# Mutating a minibinder against a Lysobacter DUF4426 protein

A lone tyrosine, set in a helix, stands out among the aliphatic and polar residues at this site on a DUF4426 domain-containing protein from Lysobacter. The structures and binding effects below were all computed, not measured.

Target sequence: MRRIAAVLALVLLAGCSKDTAPVAATSTTAPQEAQVRIGDVVVHASVVQTSMLDASIAREYGLERSDRTAMLLVSARNPNGDAPPSPVDISATVTPANGAPQPIALREVNVGGLVDHVGTIDIAPPETLKFEVRVRYGSATSTLQFTRDFFPR

Starting binder, 69 residues: MKYKIDVYLIEKDGEYYLKFVVKKGDEKPAIRRFQVPELSEESIRKTLREALMILKRFFGDNFEVEVKN

Modelled complex:
């Protein structure tokens, strides 16, 4: 207990580091994860190259791990981390640097009673892709946008 | 194989983030950031919990987390 409290205090007190000196380990530009709050629901959108997925997770999603594919994950949760009381409508597009927006086919995945939306995107690293996720919850709508850089692995 | 994830609390342009540096063997690290709405213990804990749930969707239970300063 004392070590956990000391670590939390250190993180809270010492967490003001300015990350302005890039090193080789941070050569990957971190595209933004995106989140938005709609009423009491927090929606988070995240993308990972499928070669980075754990093997058992890739099998659960029915995916082959590959440097040429990425997975978009969109989750919607209330503030307690539980499923929202009503369905959340989610749609997404991906836009290549020199192309038009293309829709991403999303499917629902239920893990432990929590529903996520999962889509697979073909990528050709090195490549930068822009993602747009549209969210509707009841009468409220919102849009998330973020960019991901994909590198050869 | 096991992922090793270092977590930092950082500030950029007046906003706060939990930065996750995800390492798998000798591969280039992947960096993921989750915005913390305000600098409070409750907000940090909530953001960390949300981030870890999402990381579990990608990596299962096959990772270790170390909080850094």
């Amino acid at each position: 207990m004392r070590r956990i409290a000391a670590v939390l205090a250190l993180v809270l007190l010492a967490g003001c580091s300015k990350d302005t000196a890039p090193v080789a380990a941070t050569s990957t530009t971190a595209p933004q994860e995106a989140q938005v709050r709609i009423g009491d629901v927090v929606v988070h959108a995240s993308v990972v190259q499928t070669s980075m997925l754990d093997a058992s997770i890739a099998r659960e999603y029915g995916l082959e791990r590959s440097d040429r594919t990425a997975m978009l994950l969109v989750s919607a949760r209330n503030p307690n981390g539980d499923a929202p009381p009503s369905p959340v409508d989610i749609s997404a597009t991906v836009t290549p640097a020199n192309g038009a927006p293309q829709p991403i086919a999303l499917r629902e995945v239920n893990v432990g009673g929590l529903v996520d939306h999962v889509g697979t995107i073909d990528i050709a690293p090195p490549e930068t892709l822009k993602f747009e996720v549209r969210v509707r919850y009841g009468s409220a709508t919102s849009t998330l946008q973020f960019t991901r850089d994909f590198f050869p692995r | 194989m096991k992922y090793k994830i270092d977590v930092y609390l950082i500030e950029k342009d007046g906003e706060y983030y939990l930065k996750f540096v995800v390492k798998k063997g000798d591969e280039k690290p992947a960096i993921r950031r989750f915005q913390v709405p305000e600098l409070s213990e409750e907000s940090i804990r909530k953001t960390l919990r949300e981030a870890l749930m999402i990381l579990k969707r990608f990596f299962g239970d096959n990772f270790e987390v170390e909080v850094k300063n």

The starting design had no reliable predicted pose and served as the first lead. Mutations are always in the binder, and target residues are labelled as such.

## K28L, F34Y and F58K

Carrying K28L, F34Y and F58K, the binder was predicted to bind worse than the current lead. Neither design docked convincingly, so contacts could not explain the drop.

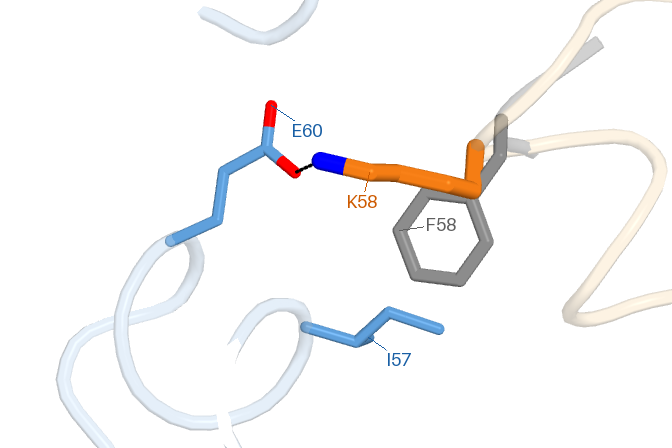
F58K near target I57 and E60, with the old binder overlaid on the new pose (old side chain gray, new orange, target blue). In every panel, a dashed line is a polar contact in that particular model; the description keeps to bonds found in a majority of the models.

## R32K and R57K

The computed effect of R32K with R57K was neutral, although a pose emerged. On strand 3, K32 formed a salt bridge with target E33. On the helix, K57 packed against target L73 and paired with target D116, close to the like-charged target R77. Neither mutation was kept.

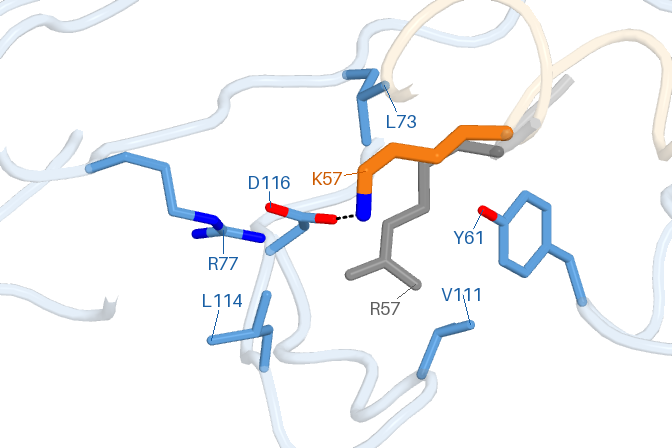
R57K among target Y61, L73, R77 and D116.

## R57Y

My read on R57Y: probably a loss in predicted affinity. No credible pose appeared. Tyrosine lacks the positive charge that lysine had offered target D116, which may explain it.

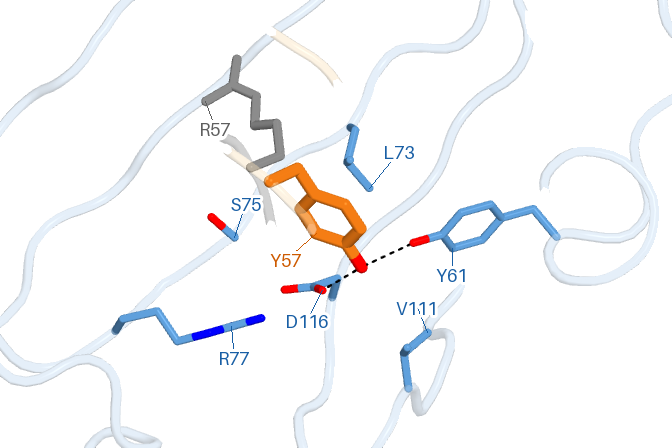
R57Y near target Y61, L73 and D116, with the old binder overlaid on the new pose.

## R32L

With R32L, the binder was predicted to bind better than the current lead. The previously undocked design settled, with L32 against target E33 and V48. A compact hydrophobic side chain plausibly suited that valine better than a long, charged one. This became the lead.

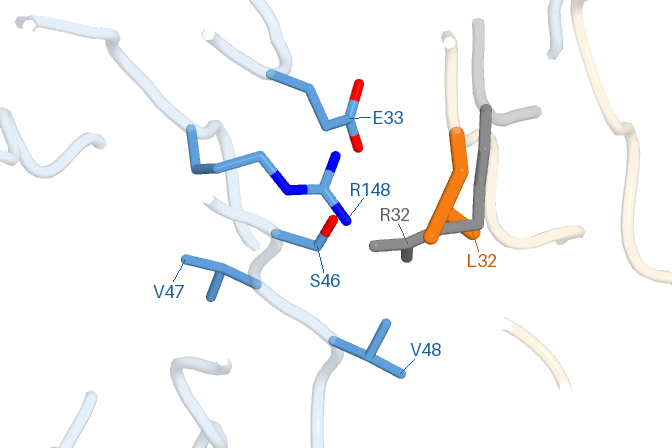
R32L beside target E33, S46 and V48.

## E11F

The modelled effect of E11F was neutral. E11, on strand 1, had no consistent partner, and the phenylalanine only grazed target S17. Elsewhere, binder V7 left target L12 and binder L32 left target V48. The lead stayed.

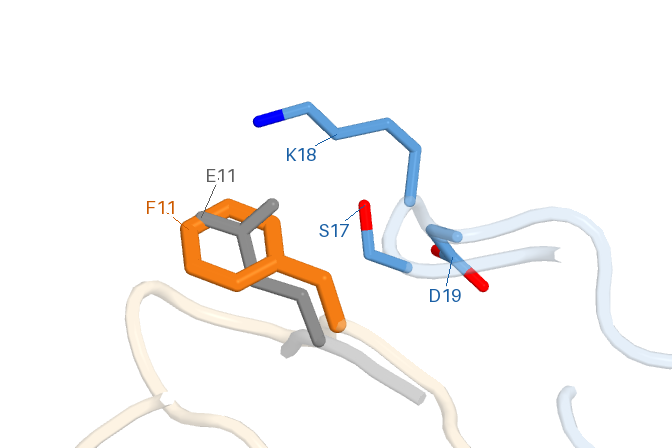
E11F near target S17, K18 and D19.

## V21L

For V21L, the prediction suggested no real difference in affinity. Neither side chain at this strand 2 position held a contact with the target, and valine stayed.

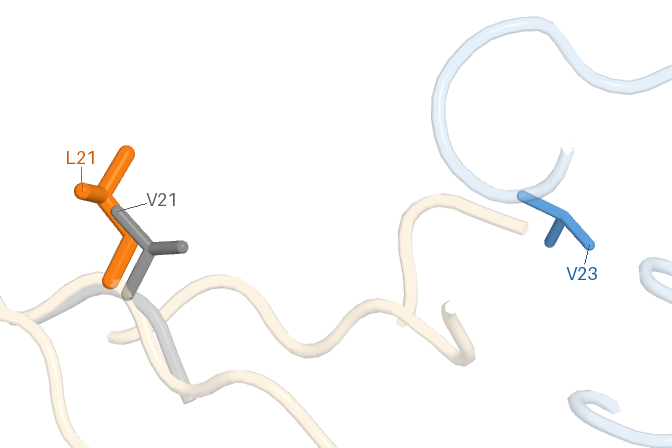
V21L near target V23.

## M1E, E50D and A51G

Carrying M1E, E50D and A51G, the binder was expected to beat the current lead. M1 had no stable partner, whereas E1 made a salt bridge with target R65 and a hydrogen bond to the target A55 backbone, despite the nearby negative charge of target D54. In the helix, position 50 lost a faint touch on target P79, and 51 remained out of contact. The salt bridge is a tempting explanation, but it was never isolated. All three carried forward.

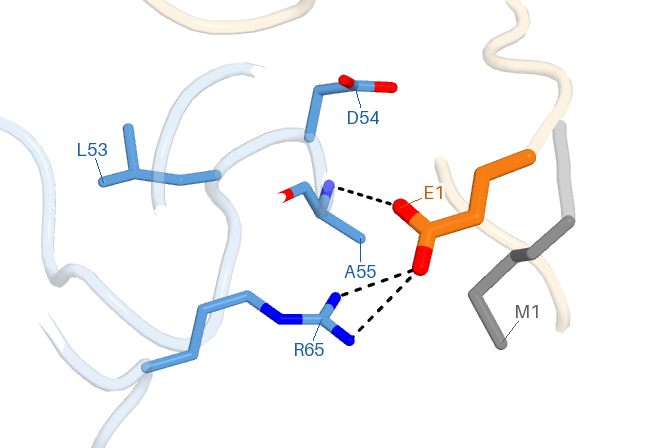
M1E beside target D54, A55 and R65.

## I44L, K56M and G60W

The predicted effect of I44L, K56M and G60W was a large reduction in binding. I44 had been out of contact, K56 had brushed target I57, and G60 had brushed target D54 and I57. The mutant no longer docked reliably. Tryptophan may have strained a loop that needed glycine's flexibility, though any of the three could be responsible.

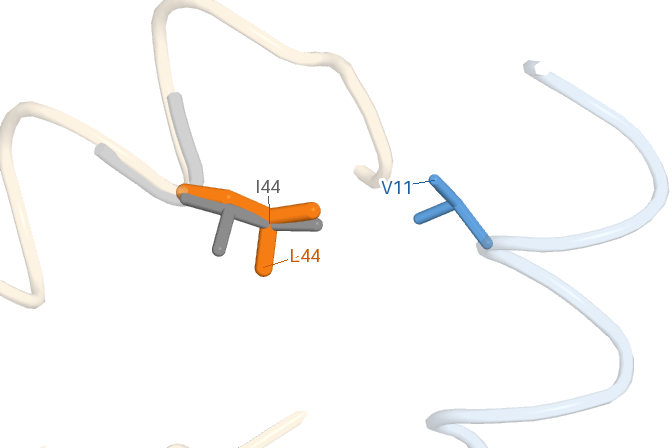
I44L near target V11, with the mutant overlaid on the earlier pose.

## F34T

My read on F34T: probably a large loss in modelled affinity. F34, on strand 3, had packed against target H44, and with threonine the pose dissolved. A small polar side chain presumably could not replace the broad face that a ring offers histidine.

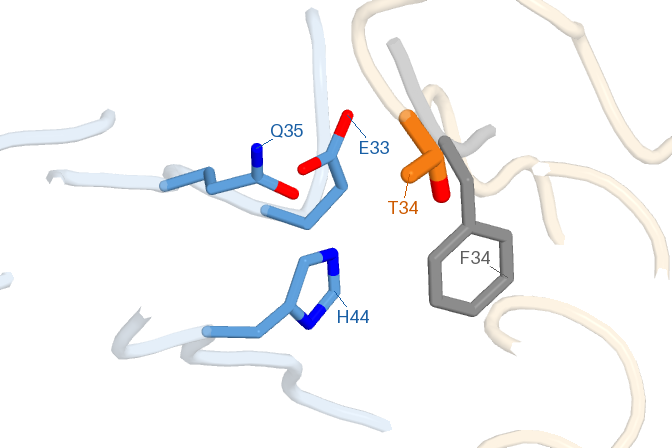
F34T near target E33, Q35 and H44.

## K12T and V67F

With K12T and V67F, the binder was predicted to outdo the current lead. K12 had skimmed target D19 and T28, while T12 packed on target V23. On strand 4, where valine had found no partner, F67 reached target V7 and V11, a sensible hydrophobic match. The pose shifted: binder R33 gained backbone pairing with target E33, and binder Y3 lost its hydrogen bonds to the target's 52–54 backbone. The pair was kept, with the credit unresolved.

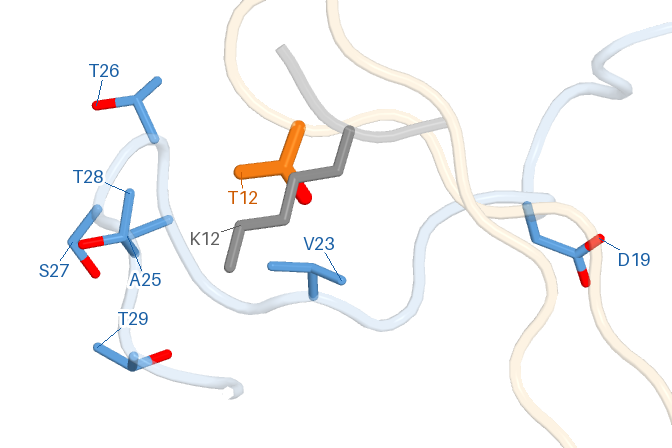
K12T near target D19, V23 and T28.

## Q35Y and R49A

The computed effect of Q35Y with R49A was a steep reduction in binding. R49, in the helix, had hydrogen-bonded to the backbone of target P79 and N80, which an alanine side chain cannot do. Position 35 merely traded a glancing contact with target Q32 for one with target E33. As the pose moved, binder Y3 regained its hydrogen bonds but binder R33 lost its backbone pairing. I suspect R49A, without a single mutant to confirm it.

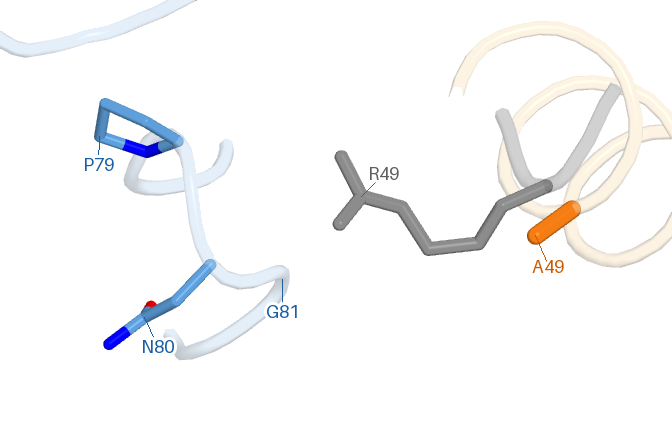
R49A beside target P79, N80 and G81.

## E11F and M53F

For E11F with M53F, I read a probable loss in predicted affinity. F11 hardly reached target V23. In the helix, F53 kept methionine's packing on target R77 and added target L114. However, the pose shifted, costing binder R33 its backbone-to-backbone bond with target E33 and binder R49 its bond to target N80. Those losses may have outweighed the extra packing.

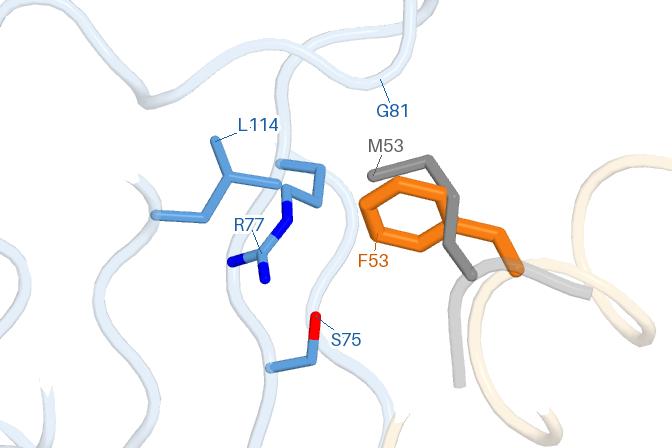
M53F near target R77 and L114.

## E11S, I54V and E66S

Carrying E11S, I54V and E66S, the binder was predicted to fall behind the current lead. I54, in the helix, had packed on target H44 and L73, but the shorter valine reached only H44. S11 grazed target T20, and position 66 lost a marginal contact with target V7. The thinner packing at 54 seems the likeliest cause.

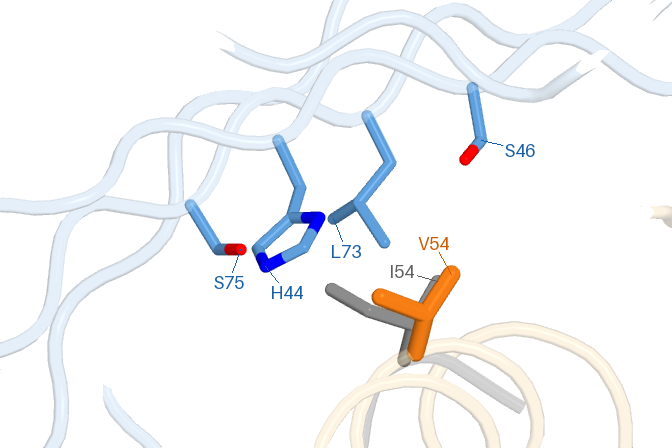
I54V among target H44, S46, L73 and S75.

## Q35S, I44W and D50N

The modelled effect of Q35S, I44W and D50N was an improvement. Position 35 went from brushing target Q32 to hydrogen-bonding through its backbone with target Q35. Position 44 exchanged target L8 and L12 for target P22, and tryptophan rings often pack well on proline. Where D50 had only skimmed target H44, N50 hydrogen-bonded to the target P79 backbone. The pose shifted, restoring binder Y3's hydrogen bonds but costing binder L32 and R33 some packing. The three became the new lead together.

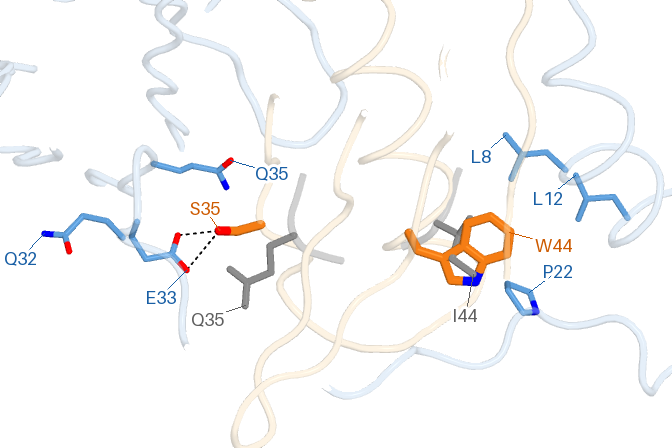
I44W and Q35S with target L8, L12, P22, Q32 and Q35.

## S35Q, L48F and M53F

My read on S35Q, L48F and M53F: probably a major loss in computed affinity. S35 had bonded to target Q35, L48 had packed on target I4, and M53 had lightly touched target L114. No dependable pose remained. All three side chains grew, so crowding is one possibility.

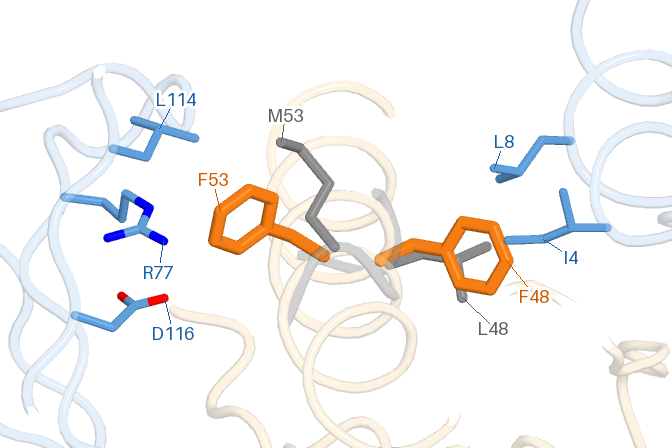
M53F and L48F near target I4, R77 and L114, with the mutant overlaid on the earlier pose.

## M53F

With M53F alone, the binder was predicted to bind worse than the current lead. The ring lost methionine's light contact with target L114, binder L48 and L52 came off target I4, and binder L32 left target S46. A rigid ring may have disturbed the helix's seating, consistent with both earlier mutants containing it.

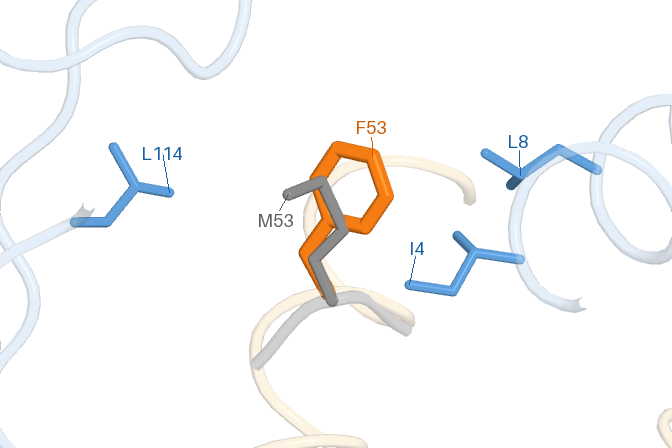
M53F near target I4, L8 and L114.

## E11F

The predicted effect of E11F on this lead was a large reduction in binding. E11 by now paired its backbone with target A25 and S27 and hydrogen-bonded to target T26. F11 held none of these, and as the pose shifted, binder L9 and T12 also lost their bonds to that stretch. The same mutation had been neutral when position 11 had no partner, so its cost apparently depended on the pose.

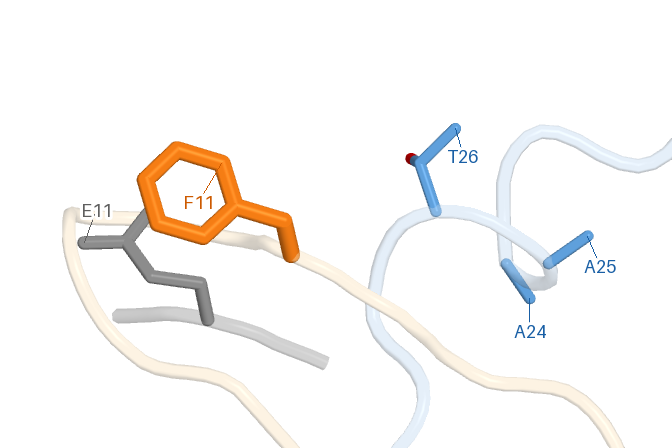
E11F beside target A24, A25 and T26.

## What the predictions favor for this target

The best design carried M1E, K12T, R32L, Q35S, I44W, E50N (by way of aspartate), A51G and V67F. It had a confident modelled interface and was predicted to bind far better than the start.

Final sequence: EKYKIDVYLIETDGEYYLKFVVKKGDEKPAILRFSVPELSEESWRKTLRNGLMILKRFFGDNFEVEFKN

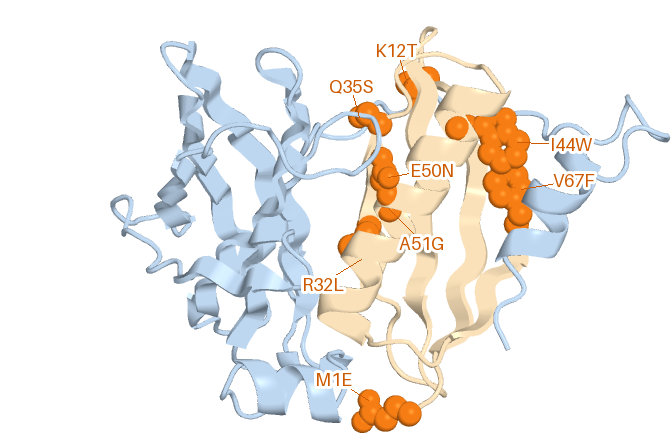
The final complex, target pale blue and binder pale orange, with side chains that differ from the start as orange spheres.

On the target's sheet, the predictions favor a hydrophobic leucine at binder 32, an aromatic ring at 34 against target H44, and a positive residue at 57 for target D116. Binder F58 covered target V48, L53, M71 and L73, with F59 alongside on target V48 and M52, although neither was tested alone.

Along the target's 22–31 loop, they favor backbone pairing with binder strand 1, with glutamate at 11 and threonine at 12. Binder W44 and F67 both ended up on target P22, L48 and L52 on target I4, and N50 at the target P79 backbone. Support for the new residues among these came only from combined mutations.

The clearest things to avoid are threonine at 34, tyrosine at 57, phenylalanine at 53, and phenylalanine at 11 once that strand is paired. Shortening R49 or I54 and enlarging G60 also look risky, though each was tried only alongside other mutations.